# Shaping a minibinder against a DUF3016 domain-containing protein

The starting design is an 88-residue helical minibinder with no reliable pose on its target, a DUF3016 domain-containing protein. All structures here are modelled, so read each effect on binding as a prediction, not a measurement.

Target sequence: MKKLCFTLLALSMPFLSIAGEAKVTWKDFNDYRDVHPANEVKGSYHKRVAKQFEKHMSKLAEQLPEGYKLNVTFDDIDLAGDSRMNMQDIRVIKPIYFPKLTISYSVEDKYGATISSAEKLVLKDMNFMDRIKKGRDTSFYYEKRLLNEWFEEQILVNTDV

Starting design: GLLTLKQVRIIAYSLLGEPRLQGPIDRVEEEMNRRGVSLDPNEPLSEETKRQIVQVANEALAEAGDDYEVELDDFDPELEEYIRKKAQ

Predicted complex (target, then binder):
């Protein structure tokens, strides 16, 4: 019986597993700087924004080892563009309306110990329209790109052992 | 029927969110018109019509490479009232 060899191999393998989870905490959406639908129902729009960002954060957290938790609070949201009243009732994308997210986060390992955190970290991309887009034009592309870069630069760097 | 392109676009915009998604919005409008779906602005959306819109919206999102999914419960009462008012 080779329990010692199996135990050693098992310890090394679980630490490389990708199965982390995310928990997102929201403020009252009416208190965010800009999460406005153009002239339409705010409740339904806010629900959709929350679903989109929660799914994206869960996707990012899957890159963390099993048992890890990524806790994120959106302290403020200023979506790219501006939802000015116009005949088309749409959000207008112009260079001066850059995306800005303010988040507080923590990463907990599988034992519940906090391994990294920050409060009210400001994420913004003032040059968001000067960069080449990767892939097709998708929902909340610029905001998701901001979150991707934050995650790679500040979460994954501090999580790899 | 009396269905207008404006009504279908209002629904697509309300479900798909970010206005920068013109491709998926156009795709939903085109497909619903191709199916001959008729909307009466004075009547609630039928459950079958809602399911068709959700199906087409999710197909358009997937084709665009977007991992977001529209659900039937995105048709909440406030949204349905808004759609009816804007269709007039």
């Amino acid at each position: 019986m080779k329990k010692l060899c199996f135990t050693l191999l098992a310890l090394s393998m679980p630490f490389l597993s990708i199965a982390g989870e995310a928990k997102v905490t929201w403020k009252d959406f009416n208190d965010y700087r800009d999460v406005h639908p153009a002239n339409e129902v705010k409740g339904s729009y806010h629900k959709r924004v929350a679903k989109q960002f929660e799914k994206h954060m869960s996707k990012l957290a899957e890159q963390l080892p099993e048992g890890y938790k990524l806790n994120v609070t959106f302290d403020d949201i200023d979506l790219a563009g501006d939802s000015r009243m116009n005949m088309q009732d749409i959000r207008v994308i112009k260079p001066i309306y850059f995306p800005k997210l303010t988040i507080s986060y923590s990463v907990e390992d599988k034992y519940g110990a906090t391994i990294s955190s920050a409060e009210k970290l400001v994420l913004k991309d003032m040059n968001f329209m000067d960069r080449i887009k990767k892939g097709r034009d998708t929902s909340f592309y610029y905001e998701k790109r901001l979150l991707n870069e934050w995650f790679e630069e500040q979460i994954l760097v501090n999580t790899d052992v | 029927g009396l269905l207008t392109l404006k009504q279908v676009r209002i629904i697509a915009y309300s479900l798909l969110g970010e206005p920068r998604l013109q491709g998926p919005i156009d795709r939903v409008e085109e497909e619903m018109n191709r199916r001959g779906v008729s909307l009466d602005p004075n009547e609630p959306l039928s459950e079958e019509t809602k399911r068709q819109i959700v199906q087409v919206a999710n197909e358009a999102l997937a084709e665009a490479g977007d991992d977001y999914e529209v659900e039937l419960d995105d048709f909440d009462p406030e949204l349905e009232e808004y759609i009816r008012k804007k269709a007039q």

Each mutant is made from the best design so far, called the parent. Residues are the binder's unless identified as the target's.

## Helix 1, helix 4 and the loops

Problem: What does shortening a loop side chain with E18D do?

Solution: The mutant comes out ahead in the prediction and becomes the parent. The binder now has a defined pose, with D18 resting against target S139 and F140 and hydrogen-bonding to the latter's backbone. The shorter acid may hold its carboxylate at a better distance for that bond.

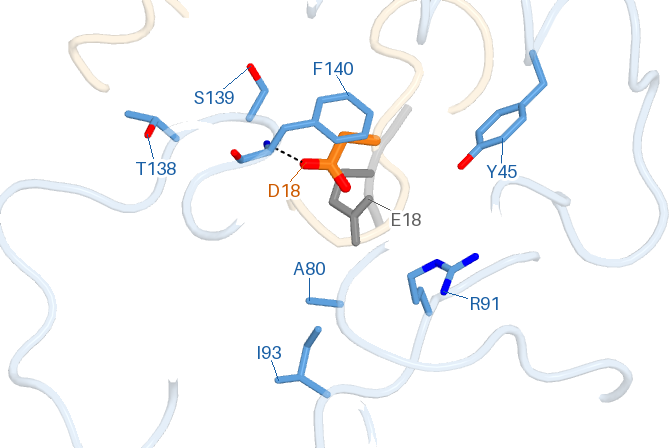
E18D near target S139 and F140, with the old side chain gray, the new one orange and target residues blue. Only one of the repeated predictions is pictured each time, with dashes for its possible hydrogen bonds; the description keeps to bonds found in a majority of the models.

Problem: How do the loop replacements R20V, L21V, E69R and D76F fare together?

Solution: They underperform badly in silico, leaving no dependable pose. In the parent, R20 forms a salt bridge with target E143, and D76 hydrogen-bonds to target S44. Valine and phenylalanine side chains can do neither, though no single replacement can be blamed.

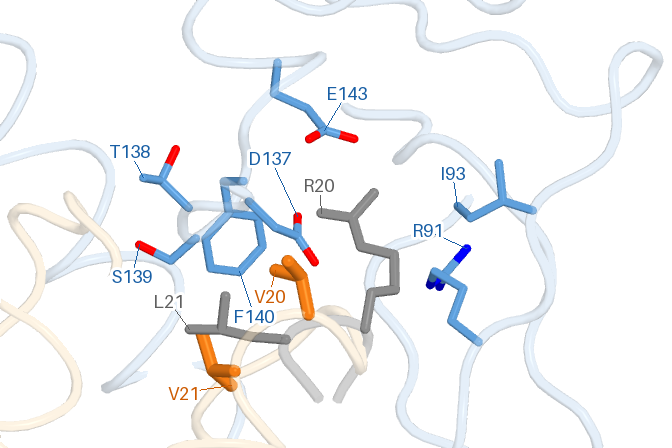
R20V and L21V overlaid on the parent's pose, near target R91, D137 and E143.

Problem: What happens with Y82K in helix 4?

Solution: Predicted binding is far worse. Y82 lies against target E40 and V41, and with lysine the pose becomes uncertain. A positive charge might seem to suit the glutamate, but the ring's broad surface probably matters more.

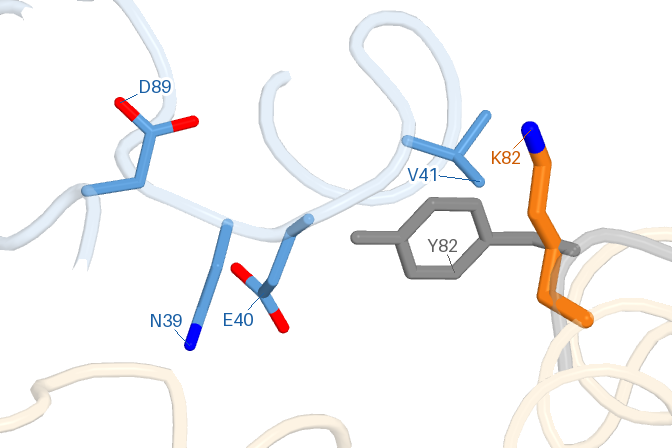
Y82K beside target N39, E40, V41 and D89.

Problem: How does L16Q in helix 1 compare?

Solution: It falls far behind in the prediction, with no settled placement. L16 bonds to target Q52 through its backbone, which glutamine could also do, so the contact does not explain the loss.

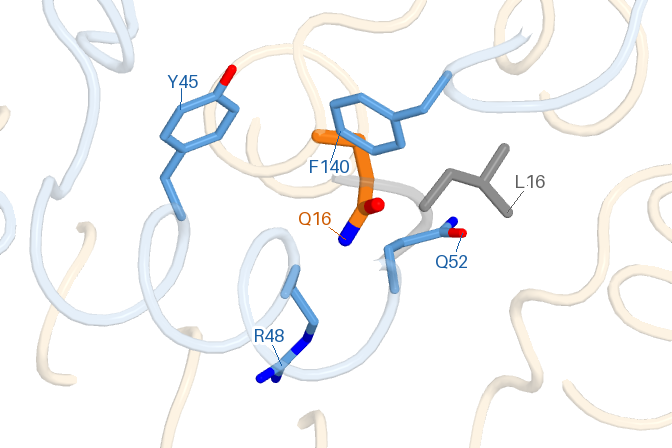
L16Q superposed on the parent's pose, near target R48 and Q52.

Problem: What comes of S14M, also in helix 1?

Solution: The modelled interface improves, and this mutant is the new parent. Serine only grazes target R48, whereas methionine nestles against target V41 and Y45, a patch that plausibly suits a long nonpolar chain. Elsewhere, G17 gains a backbone hydrogen bond to target Y45, and E78 meets target G43 and S44.

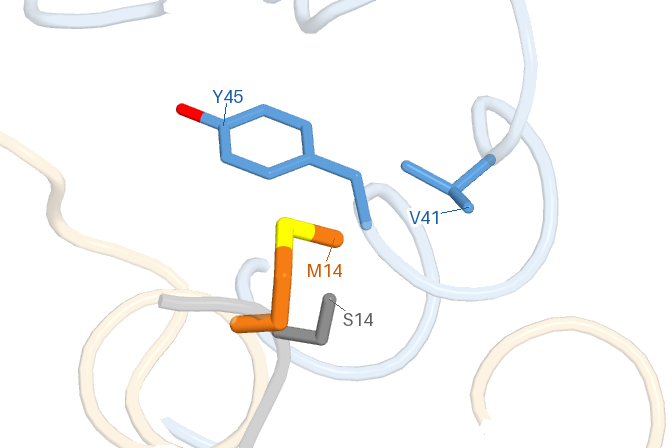
S14M beside target V41 and Y45.

Problem: What follows from Y13K in helix 1, R20N and V70Y in the loops, and L79T in helix 4?

Solution: The set is expected to hurt greatly, and no clear pose emerges. It removes the Y13 ring that contacts target D89 and the R20 charge that pairs with target E143. Either could matter, but four simultaneous changes obscure the cause.

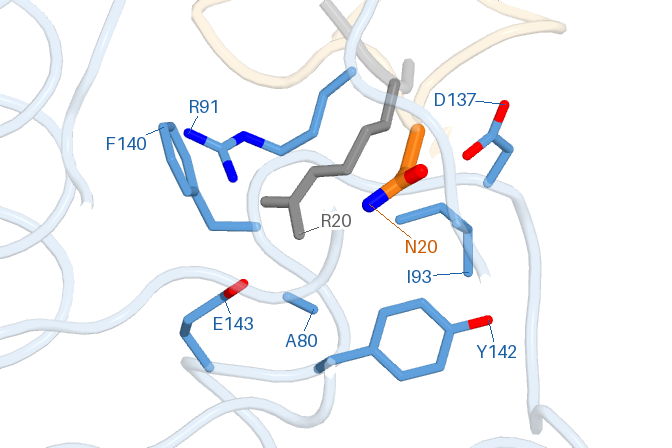
R20N overlaid on the parent's pose, near target A80, R91 and E143.

Problem: And L79S alone, in helix 4?

Solution: The mutant is predicted to bind far worse and cannot be placed reliably. L79 merely brushes target S44, too little to explain this. Leucine may instead support the binder's own fold.

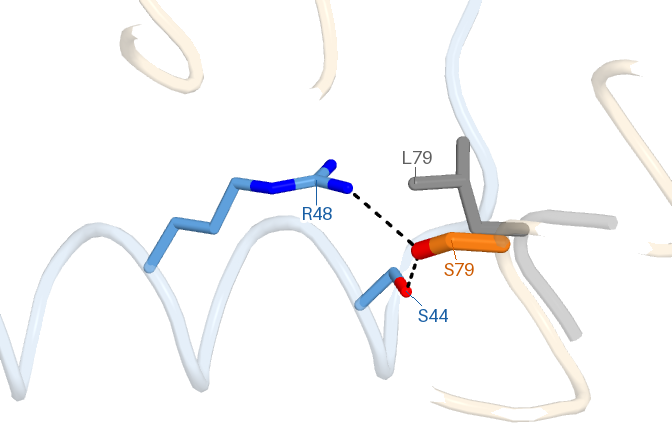
L79S near target S44 and R48.

## The acidic loop and nearby helices

Problem: How does the binder respond to D18F, E63Q in helix 3, Y68W in the following loop, and L79H?

Solution: It underperforms severely in silico, losing its defined pose. Phenylalanine lacks the carboxylate that D18 offers the backbone of target F140. Tryptophan may also be too bulky where Y68 lies along target K51, Q52 and K55, but the effects cannot be separated.

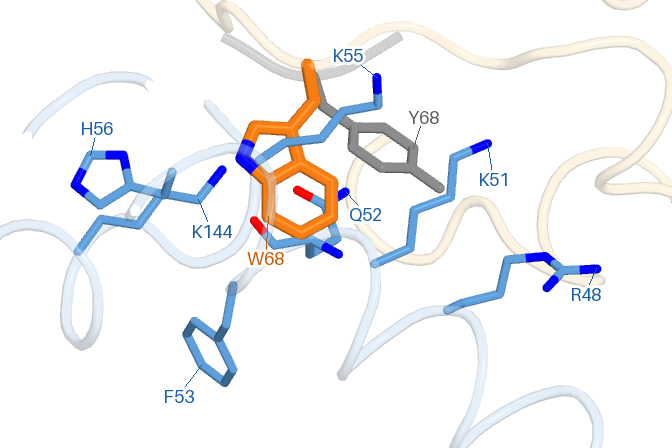
Y68W superposed on the parent's pose, beside target K51, Q52 and K55.

Problem: What about Y13R with the loop replacements D18S, D67T and E71D?

Solution: This mutant lands far behind in the prediction, its position unresolved. The parent's D67 pairs with target K144, and its E71 with target K51 and K55. Removing one acid and shortening the other could weaken those salt bridges, while the contacts of Y13 and D18 are also at risk.

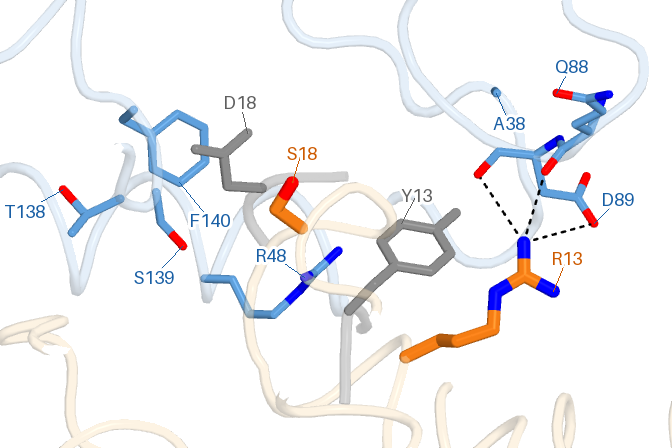
D18S and Y13R with target D89, S139 and F140.

Problem: What do the adjacent loop replacements Y68N and E69D change?

Solution: The modelled interface deteriorates sharply. N68 hydrogen-bonds to target R48, Q52 and S139, and D69 forms a salt bridge with target K55. However, the tyrosine's packing against the target's lysines disappears, as do the bonds from Y13 to target D89 and from R20 to target A80 and E143. The new polar contacts apparently cannot compensate.

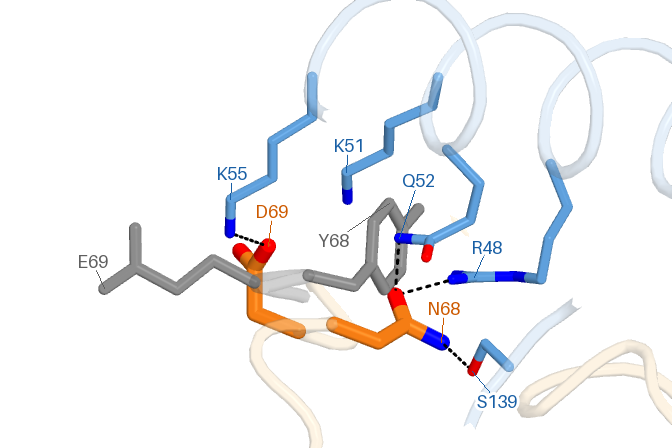
Y68N and E69D among target R48, K51, Q52, K55 and S139.

Problem: How does an aromatic ring fare in helix 4, as L79Y?

Solution: It is expected to hurt substantially. Tyrosine contacts target V41 and S44 more than leucine does, but M14 loses target V41, G17 its bond to target Y45, and D76 its salt bridge to target R48. With serine also faring poorly, leucine's particular shape may help keep these parts aligned.

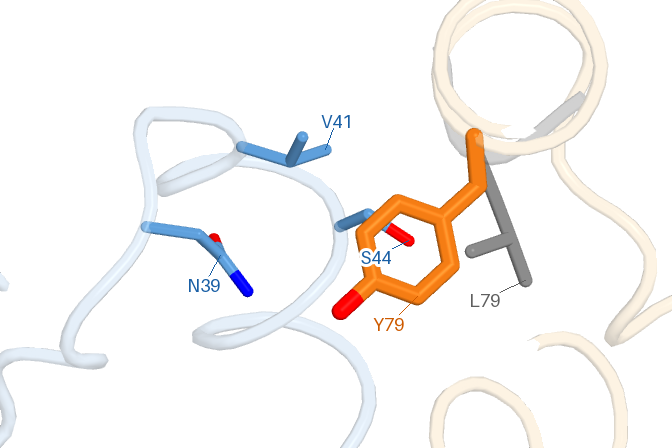
L79Y beside target N39, V41 and S44.

## From helix 1 into helix 2

Problem: What is the effect of L21N and S38V, in separate loops?

Solution: The pair outperforms the parent in silico and is carried forward. L21 lies against target D137, T138 and S139, whereas N21 only skims target I93 and D137. Position 38 makes no lasting contact either way. Y13 trades its backbone partner, target D89, for target P37 and gains packing with target Y45. That rearrangement may outweigh contacts lost by D18 and R20, though neither replacement is tested alone.

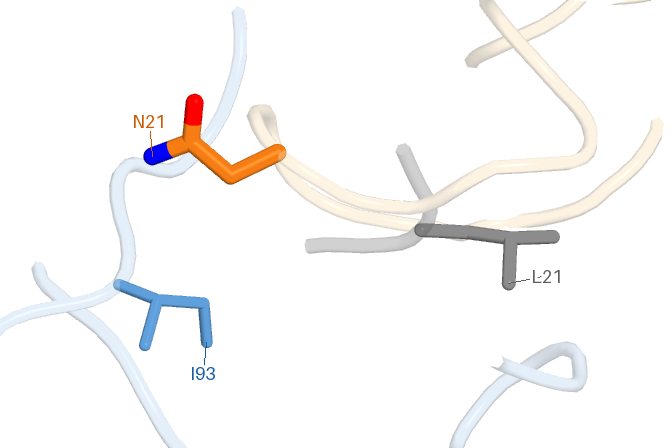
L21N near target I93, with the old binder overlaid on the new pose.

Problem: What does the loop replacement R20N do by itself?

Solution: Predicted binding becomes much worse. In this parent, R20 rests on target Q88 and I90 and bonds backbone to backbone with target R91. N20 instead reaches target K133, Y141 and Y142, while Y13 loses target P37 and Y45, which may be the costlier change.

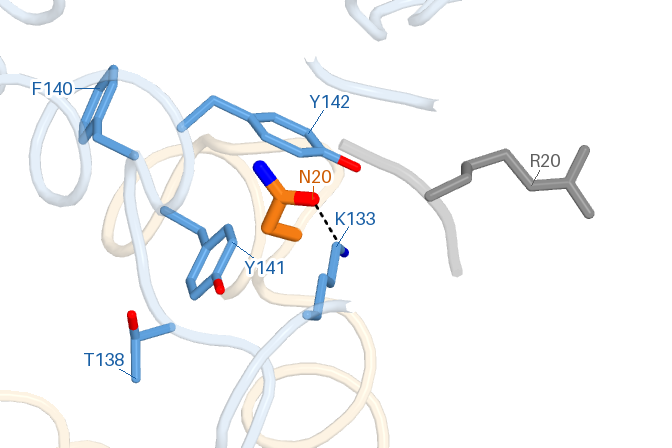
R20N near target K133, Y141 and Y142, with the old binder superposed on the new pose.

Problem: What results from M14L and L15E in helix 1, D18F in the loop, and P24K in helix 2?

Solution: The combination trails far behind in the prediction, without a trustworthy pose. Branched leucine may fit target V41 and Y45 less well than methionine, and D18 again loses its hydrogen-bonding side chain. The other two replacements, facing target R48 and D137, could also contribute.

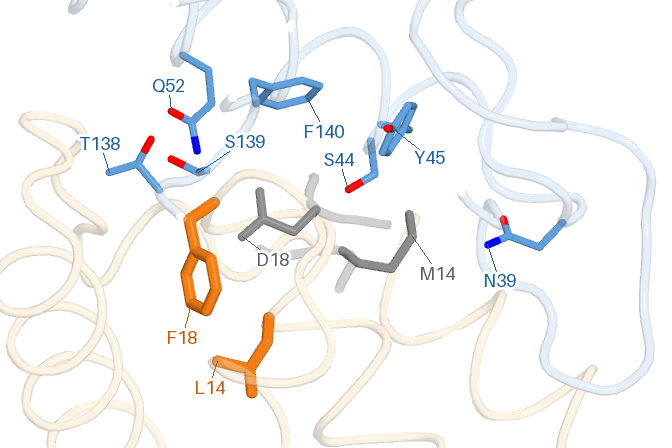
D18F and M14L overlaid on the parent's pose, near target Y45, S139 and F140.

Problem: How do M14F in helix 1 and Q22R in helix 2 perform?

Solution: The modelled interface deteriorates markedly. F14 keeps target V41 but loses target Y45, and Y13 loses target P37 and Y45. R22 gives up glutamine's faint contacts around target D137. A rigid ring may fit less well than flexible methionine, although M14F is not isolated here.

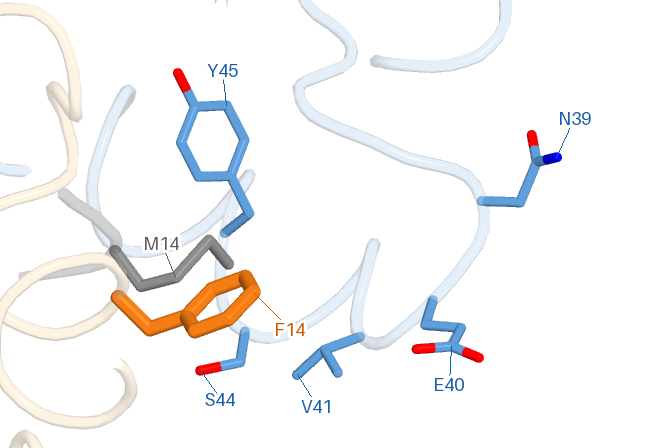
M14F beside target V41 and Y45.

Problem: What happens when R20N joins Q22E and P24L in helix 2 and A57V in helix 3?

Solution: This mutant is predicted to bind better and becomes the parent. Position 20 leaves target Q88, I90 and R91 for target Y142. L24 barely reaches target D137, and E22 and V57 make no persistent contact. The gain may lie elsewhere: D18 settles against target F140, and D67 bonds to target H56 and K144. Since R20N alone fares poorly, its effect appears to depend on its companions.

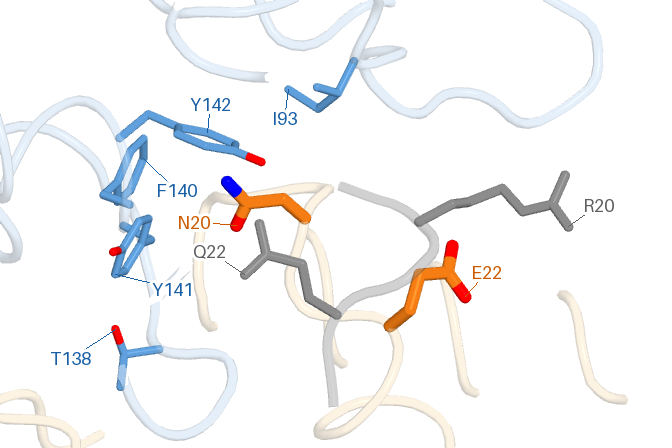
R20N and Q22E near target F140, Y141 and Y142, with the old binder overlaid on the new pose.

## The whole interface

That mutant is the best overall, far ahead of the start in the prediction and with a confidently modelled interface. It carries S14M, E18D, R20N, L21N, Q22E, P24L, S38V and A57V.

Final design: GLLTLKQVRIIAYMLLGDPNNEGLIDRVEEEMNRRGVVLDPNEPLSEETKRQIVQVVNEALAEAGDDYEVELDDFDPELEEYIRKKAQ

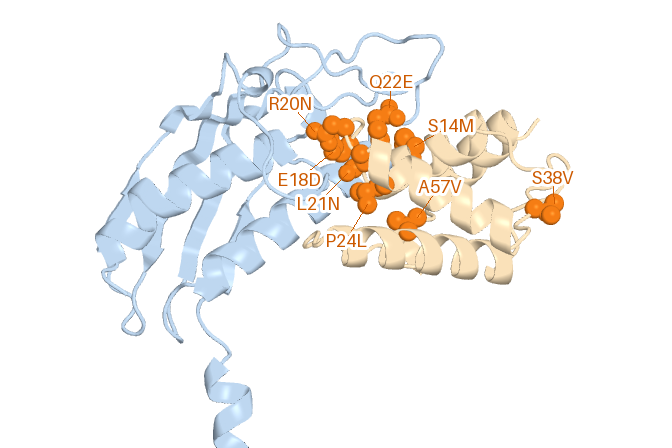
The final complex, with the target pale blue, the binder pale orange and side chains that differ from the start as orange spheres.

The predictions favor a flexible nonpolar methionine at 14 against target V41 and Y45, and a short acid at 18 for the backbone of target F140. They also favor tyrosines: Y82 against target E40 and V41 and, on evidence from combined replacements only, Y13 against target Y45 and Y68 along target K51 and K55. Acids complement the target's positive charges in the model, with D66 and D67 meeting target K144, E71 target K51, and D74 target R48 and K51.

Leucines at 16 and 79 appear worth keeping despite little side-chain contact. The predictions argue against lysine at 82, against R20N on its own, and against extra bulk or hydrogen bonds that come at the cost of established contacts.